Substitutions in a minibinder against an actinomycete regulatory protein

The only tryptophan in the target, a regulatory protein from Actinomycetes, sits on a strand at the binding site. Around it, strands and loops present several arginines alongside other polar and acidic side chains. The binder is a 70-residue miniprotein that meets this surface mainly with its own strands and loops. All structures and outcomes here come from computation, and none reflects a measured affinity.

Target sequence: MRLLIDVSQVSFTVSREAEPKNDQNGVQRMDRNTKEPLFAVQLVAVDEGGAEVINVTVAGAVPPKVAKGQPVSPAELQAIPWAQNGRNGTAYRAKSITPVSTGTASGKSSGAAAS

Starting binder sequence: DYVKELFKALKFLDESMKHDIITYTFRDKKGRKWNVYLDMAQDDPESYYAREVGKNLPPLSLKELLELVQ

A model of the two together, with the target as the first chain:
């Protein structure tokens, strides 16, 4: 079961850059349906209730262009609960992960011309 | 459930997890070692596959591996 996550009140920051999802032979895994390469990105999700670290899988021809510490927006974020051989957990998937334009890293540039 | 059948048919050696991929390592009766990969983020058991350790061969489906080692 895939659960679409309402992210309207959640902020995300990259805690580990995109890494290819590889098997033990170094072969990158592909999405079975789209045949696009898979990447994993670690995010810190923050809302009014606190913070949580999640690992998010995305498919794409190239890795998401994101850096550690960067605010990002995961499109169509899904939670995927799993149970396998007496273990369980939650995997996360997004259609894309893109930078959010903020004043935090570049606030000086937007104000420089005004003064 | 092909993963259950593999645990019955093969000798389990090791389990690891990275990026929501569970990897099971097995040994068959002929001494071949197999890595079985489950990507839990695809939510699709048909995406699971196996590779023989130390060989440059195409991956097998879990059904194909089970048929091969019975």
């Amino acid at each position: 079961m895939r659960l679409l996550i309402d992210v309207s009140q959640v902020s995300f920051t990259v805690s580990r850059e995109a890494e290819p999802k590889n098997d033990q032979n170094g072969v990158q895994r592909m999405d079975r349906n789209t045949k696009e390469p898979l990447f994993a990105v670690q995010l810190v999700a923050v809302d009014e209730g606190g913070a949580e670290v999640i690992n998010v899988t995305v498919a794409g021809a190239v890795p998401p262009k994101v850096a550690k510490g960067q605010p990002v927006s995961p499109a169509e974020l899904q939670a995927i609960p799993w149970a396998q051989n007496g273990r369980n957990g939650t995997a996360y998937r997004a259609k894309s992960i893109t930078p959010v334009s903020t004043g935090t890293a570049s606030g000086k540039s937007s104000g420089a011309a005004a003064s | 459930d092909y993963v259950k059948e593999l645990f019955k048919a093969l000798k389990f050696l090791d389990e690891s997890m990275k990026h929501d991929i569970i990897t099971y390592t097995f040994r068959d009766k002929k001494g071949r070692k197999w890595n079985v990969y489950l990507d839990m983020a695809q939510d699709d058991p048909e995406s699971y596959y196996a590779r023989e350790v130390g060989k440059n061969l195409p991956p097998l489906s879990l059904k194909e591996l089970l048929e091969l080692v019975q």

Each mutant is made from the best design so far, called the reference, and compared with it. Substitutions always refer to the binder, and the starting design is the first reference.

1. E15Q changes Glu15, in the binder's first strand, which lies against target Arg87 and forms a salt bridge with it. The mutant is predicted to impair binding severely, and no reliable complex emerges. Glutamine is close to glutamate in size and shape but is neutral, so the negative charge is probably what matters here.

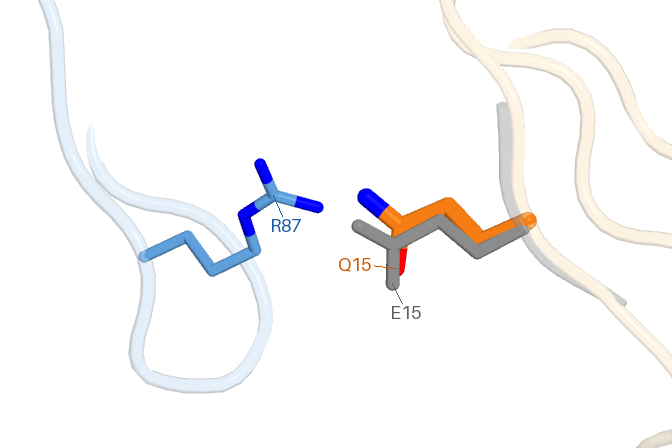
E15Q overlaid on the reference pose beside target Arg87, with the old side chain gray, the new one orange and the target blue. Each close-up shows one of several predicted models, with close polar atoms joined by dashes; the description keeps to bonds found in a majority of the models.

2. D20Y puts an aromatic ring in place of Asp20, a loop residue that rests on target Ala91. The modelled interface deteriorates sharply, leaving no trustworthy pose. Tyrosine may be too bulky for this spot, or the loop may need aspartate to hold its shape.

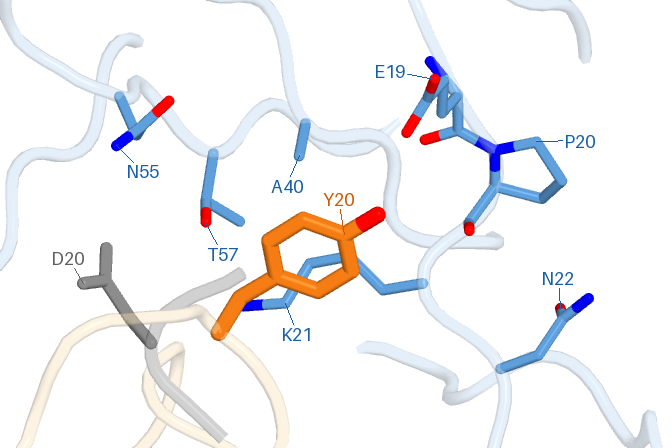
D20Y overlaid on the reference pose, with target Glu19, Pro20, Lys21, Asn22, Ala40, Asn55 and Thr57.

3. R51Y replaces Arg51, in the fourth strand, which forms a salt bridge with target Asp23. Predicted binding is essentially unchanged, and the reference stays. Tyr51 leans on target Asn25, while binder Tyr37 gains a hydrogen bond to that residue and binder Tyr49 settles against target Asp23. These contacts may make up for the lost charge pair.

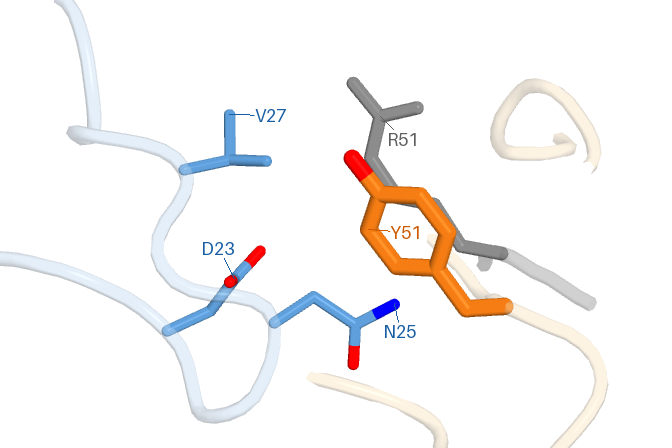
R51Y with target Asp23, Asn25 and Val27.

4. D39Q alters Asp39, in the third strand, whose carboxylate pairs with both Lys21 and Arg29 of the target. A large loss of binding is predicted, and the binder cannot be placed with confidence. A longer, neutral amide is probably a poor substitute for a compact acid shared between positive groups.

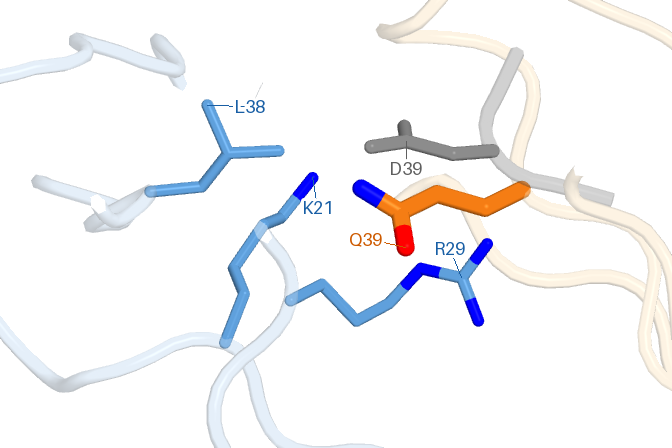
D39Q with target Lys21, Arg29 and Leu38.

5. Y24M exchanges Tyr24, which lies against target Gln84 from the second strand, for a flexible chain. The modelled interface deteriorates so far that no dependable pose remains. The single-residue contact hardly explains a loss this large, so the ring may also support the binder's own fold.

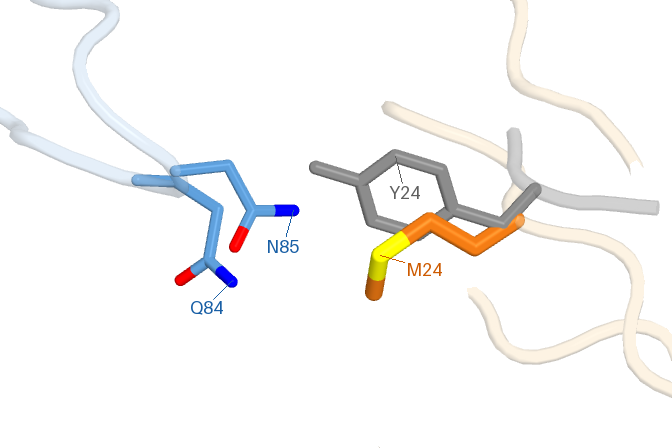
Y24M with target Gln84 and Asn85.

6. M40A+Y49I shrinks two side chains. Met40, in a loop, sits on target Trp82, while Tyr49, in the fourth strand, hydrogen-bonds to target Asp23 and Arg29 and rests on the latter. The pair is predicted to impair binding. Ala40 still reaches Trp82, but Ile49 only grazes Arg29, and binder residues 42 and 43 lose contacts with target Arg2. Either the smaller nonpolar surface or the missing hydroxyl could be responsible.

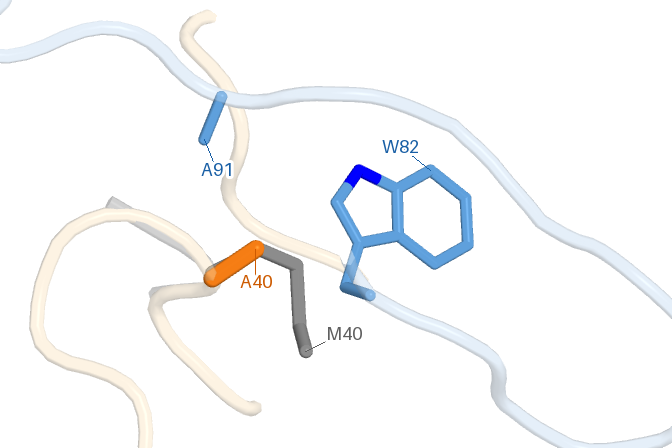
M40A with target Trp82 and Ala91.

7. F7Q makes a position in the first helix polar, removing a phenylalanine that touches target Asn85. The modelled interface improves, and this mutant becomes the reference. Gln7 has no lasting contact with the target, but binder Asn35 and Tyr37 gain hydrogen bonds to target Asn25. The benefit seems indirect, perhaps a small shift in how the binder sits.

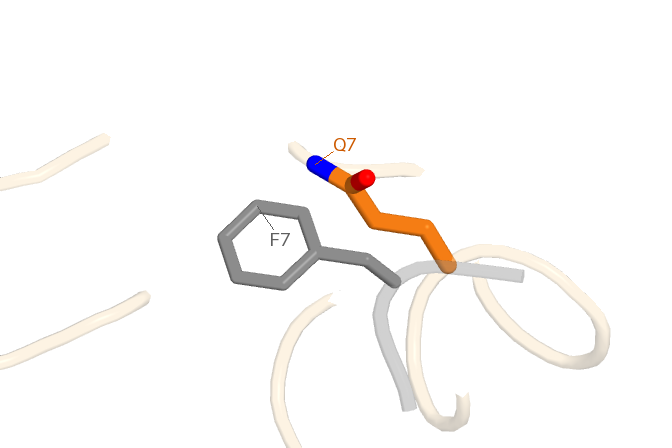
F7Q, with the earlier binder overlaid on the new pose and no target residue near enough to draw.

8. V53I adds a methylene group to Val53, a loop residue that just brushes target Asn25. The substitution is predicted to impair binding greatly. Ile53 makes no stable target contact, binder Tyr37 loses its hydrogen bonds to the backbone of target Gln24 and Asn25, and binder Asp39 loses its salt bridge with target Arg29. The extra bulk may disturb the fit along this target loop.

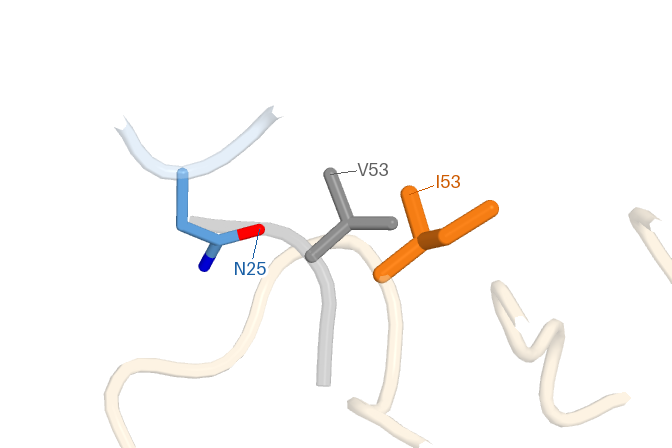
V53I with target Asn25.

9. M17F places a ring in the first strand, where Met17 lies on target Trp82. The modelled interface deteriorates. Phe17 still meets the tryptophan, so the contacts do not clearly explain the loss. Methionine's flexible chain may simply follow the indole surface better than a rigid ring can.

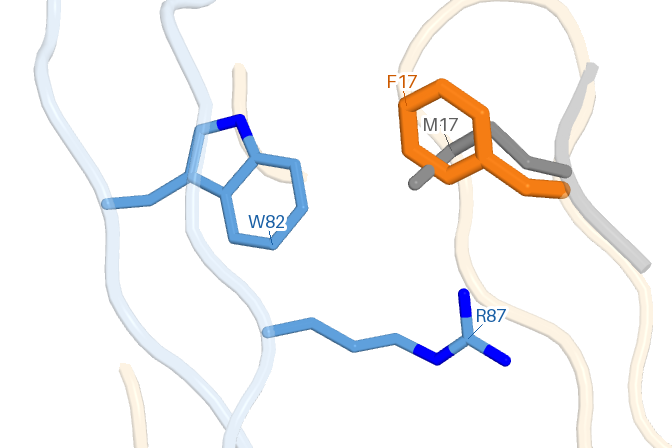
M17F with target Trp82 and Arg87.

10. L6A trims Leu6, a residue in the first helix with no regular contact with the target. Predicted binding is severely impaired, with no credible pose. The likely cause lies within the binder, where a helical leucine can fill core space that alanine would leave empty.

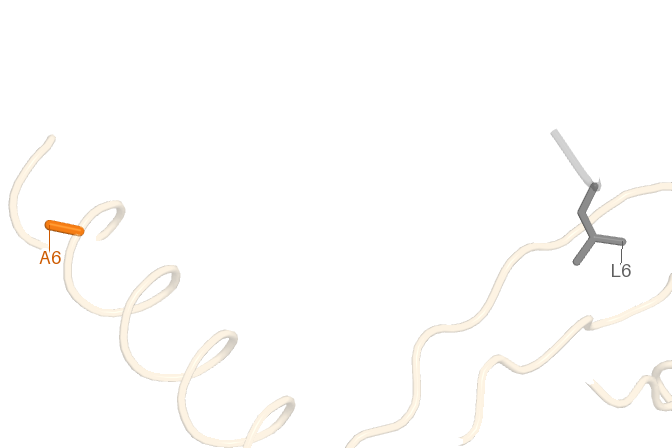
L6A overlaid on the reference pose, with no target residue near enough to draw.

11. E15W offers target Arg87 an indole in place of its salt-bridge partner, binder Glu15. The modelled interface deteriorates drastically, and the binder has no reliable placement. Arginine can stack on aromatic rings, but this result and E15Q together suggest that the position needs an acid.

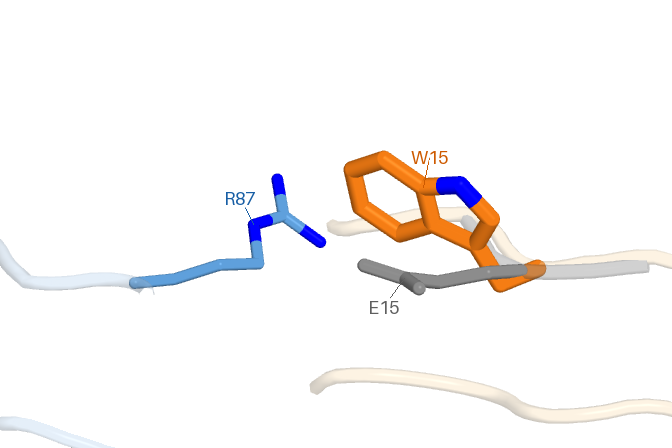
E15W overlaid on the reference pose beside target Arg87.

12. Y37M+Q42E changes a strand and a loop together. Tyr37, in the third strand, lies on target Asp23 and Gln24 and hydrogen-bonds to Gln24 and Asn25. Gln42 rests on target Arg32 and hydrogen-bonds to the backbone of target Met30 and Arg32. The pair is predicted to improve binding and becomes the reference. Met37 keeps the packing without the hydrogen bonds. Glu42 retains the bond to the Arg32 backbone, touches target Leu38 and gains a backbone hydrogen bond with target Arg2. An acid plausibly suits this arginine-rich patch despite the nearby negative charge of target Asp31, but neither substitution can be credited alone.

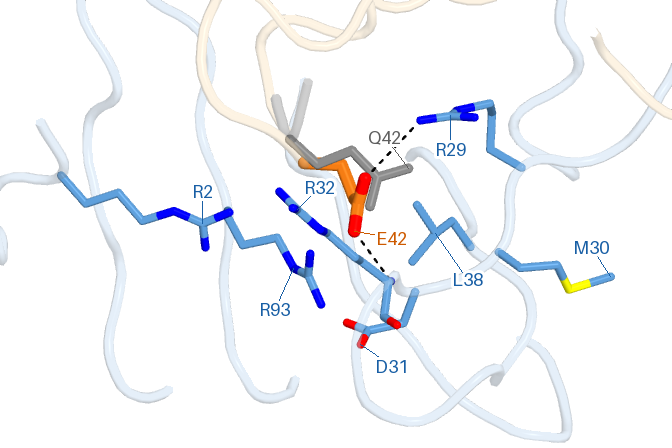
Q42E with target Arg2, Arg29, Met30, Asp31, Arg32, Leu38 and Arg93.

13. Q7F restores the original phenylalanine in the first helix, where Gln7 makes no sustained target contact. The modelled interface improves, giving a new reference that keeps Y37M+Q42E. Phe7 only skims target Asn85. Elsewhere, binder Glu42 forms a salt bridge with target Arg32 and is no longer close to Asp31, while binder Ser16 hydrogen-bonds to target Gln24. Since the opposite exchange helped earlier, the preference at position 7 appears to depend on the rest of the binder.

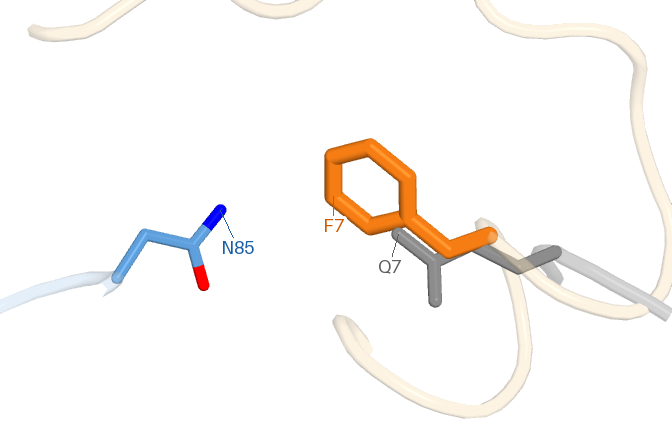
Q7F with target Asn85.

14. T23L replaces Thr23, a second-strand residue lying against target Gln24, with a larger, nonpolar one. This is predicted to impair binding heavily. Leu23 still touches Gln24, but binder Ser16 and Asn35 lose their hydrogen bonds to target Gln24 and Asn25. Leucine may crowd this polar loop, and it also lacks the beta-branching that suits threonine to a strand.

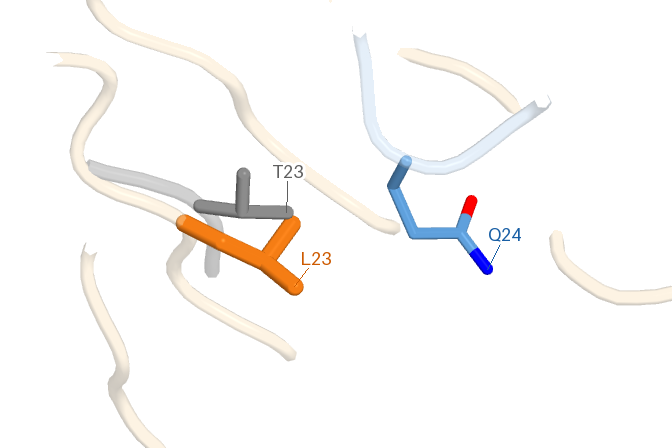
T23L with target Gln24.

15. R51K keeps the positive charge of Arg51, which now pairs with target Asp23 and lies along target Asn25 and Val27. The modelled interface deteriorates markedly. Lys51 retains only the Asn25 contact, and neighboring binder Glu52 loses its backbone hydrogen bond to that residue. Charge alone is evidently not enough. Because tyrosine was tolerated in the starting design, a broad, flat end group may be part of what this position needs.

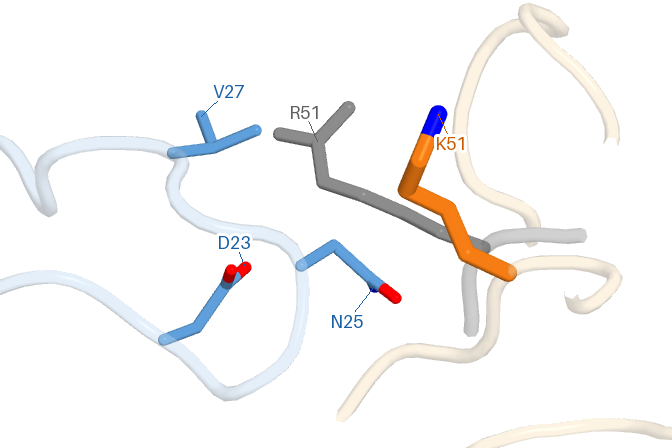
R51K with target Asp23, Asn25 and Val27.

16. E15P+R51Y changes binder Glu15 and Arg51, which form salt bridges with target Arg87 and Asp23, respectively. The combination is predicted to impair binding greatly. Pro15 scarcely reaches Arg87, while Tyr51 keeps the packing on target Asn25 and Val27, and both charge pairs are gone. Proline is the likelier cause, since it suits strands poorly and the other replacements of Glu15 were also costly. However, R51Y was tested alone only on an earlier reference.

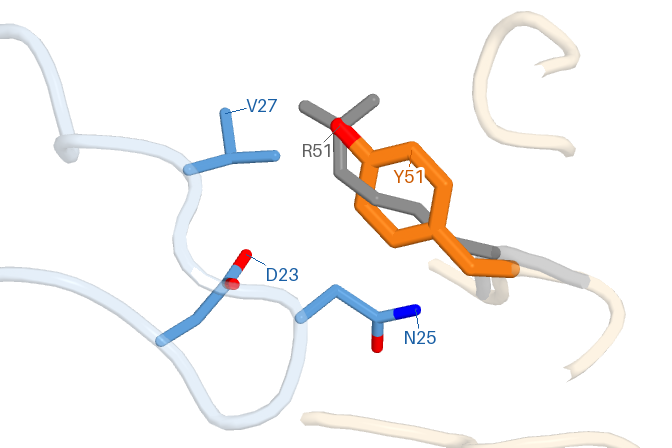
R51Y with target Asp23, Asn25 and Val27.

17. D39A+E52D shortens Asp39, the partner of target Lys21 and Arg29, and Glu52, a fourth-strand residue with a backbone hydrogen bond to target Asn25. The modelled interface suffers a large deterioration. Asp52 preserves that bond, but Ala39 forms no salt bridge and has only a glancing contact with Arg29. As with D39Q, losing the charge is the probable explanation, although E52D may contribute.

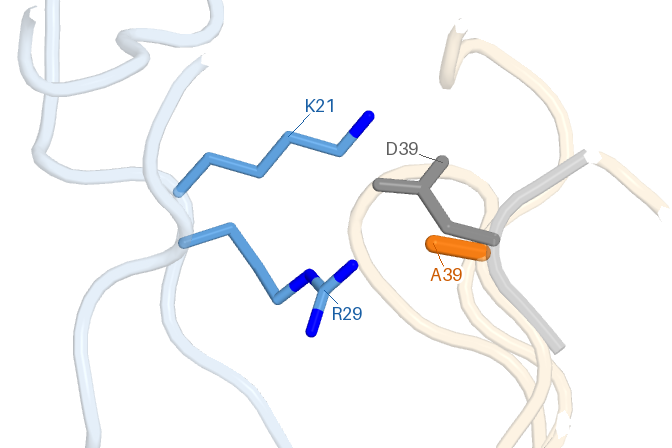
D39A with target Lys21 and Arg29.

18. F7D introduces an acid into the first helix, where Phe7 lightly touches target Asn85. It is predicted to impair binding. Asp7 has no persistent target contact, and binder Ser16, Glu42 and Asp43 lose hydrogen bonds to target Gln24, Arg2 and Met1, respectively. Aspartate favors helices less than either phenylalanine or glutamine does, so the effect may again pass through the binder's structure.

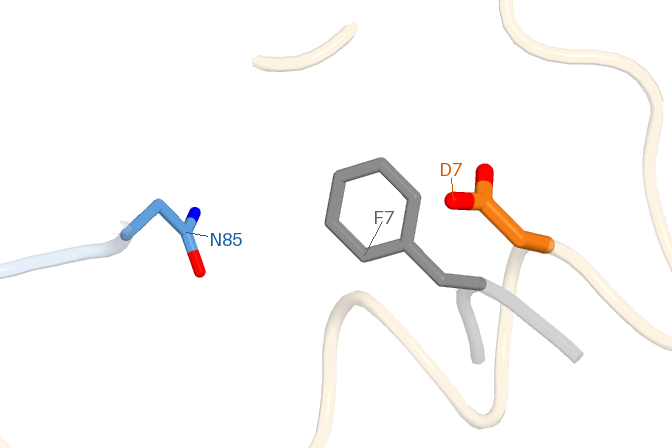
F7D with target Asn85.

The best design overall is mutant 13. With position 7 back to phenylalanine, it differs from the start only by Y37M+Q42E. Its interface is modelled with confidence, and it is predicted to bind much better than the starting design.

Final binder sequence: DYVKELFKALKFLDESMKHDIITYTFRDKKGRKWNVMLDMAEDDPESYYAREVGKNLPPLSLKELLELVQ

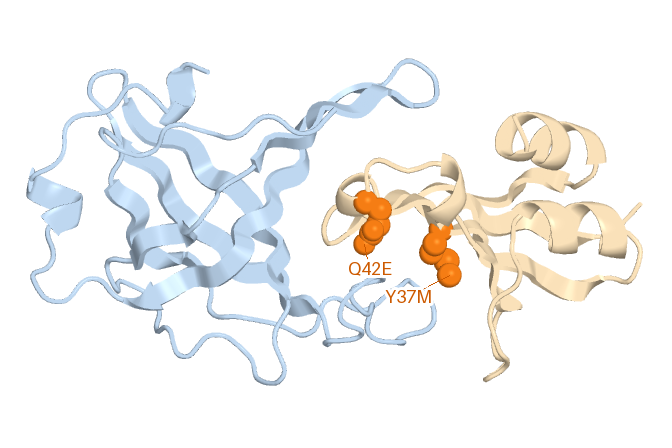
The whole final complex, with the target pale blue, the binder pale orange and the side chains that differ from the start as orange spheres.

Against this target, the predictions favor acids placed to meet its basic residues. The best-supported are binder Glu15 at target Arg87 and binder Asp39 at target Lys21 and Arg29. In the final model, binder Glu42 also pairs with target Arg29, Arg32 and Arg93, and binder Asp44 with Arg32, though Glu42 was introduced only together with Met37 and Asp44 was never varied.

Around target Trp82 and Gln84, the models place nonpolar side chains: binder Met17, Ile22, Leu38 and Met40, with methionine preferred to phenylalanine at position 17. Along the polar target loop from Asp23 to Arg29, the predictions favor a close fit, with a small threonine at binder position 23, valine at 53 and arginine rather than lysine at 51. Binder Met37 and Tyr49 cover target Asp23, and Tyr49 also hydrogen-bonds to it.

The predictions argue against neutralizing binder positions 15 or 39, adding bulk at 20, 23 or 53, and putting aspartate at 7. They also favor keeping Leu6 and Tyr24, which may support the fold, so a residue with little or no target contact should not be assumed free to change.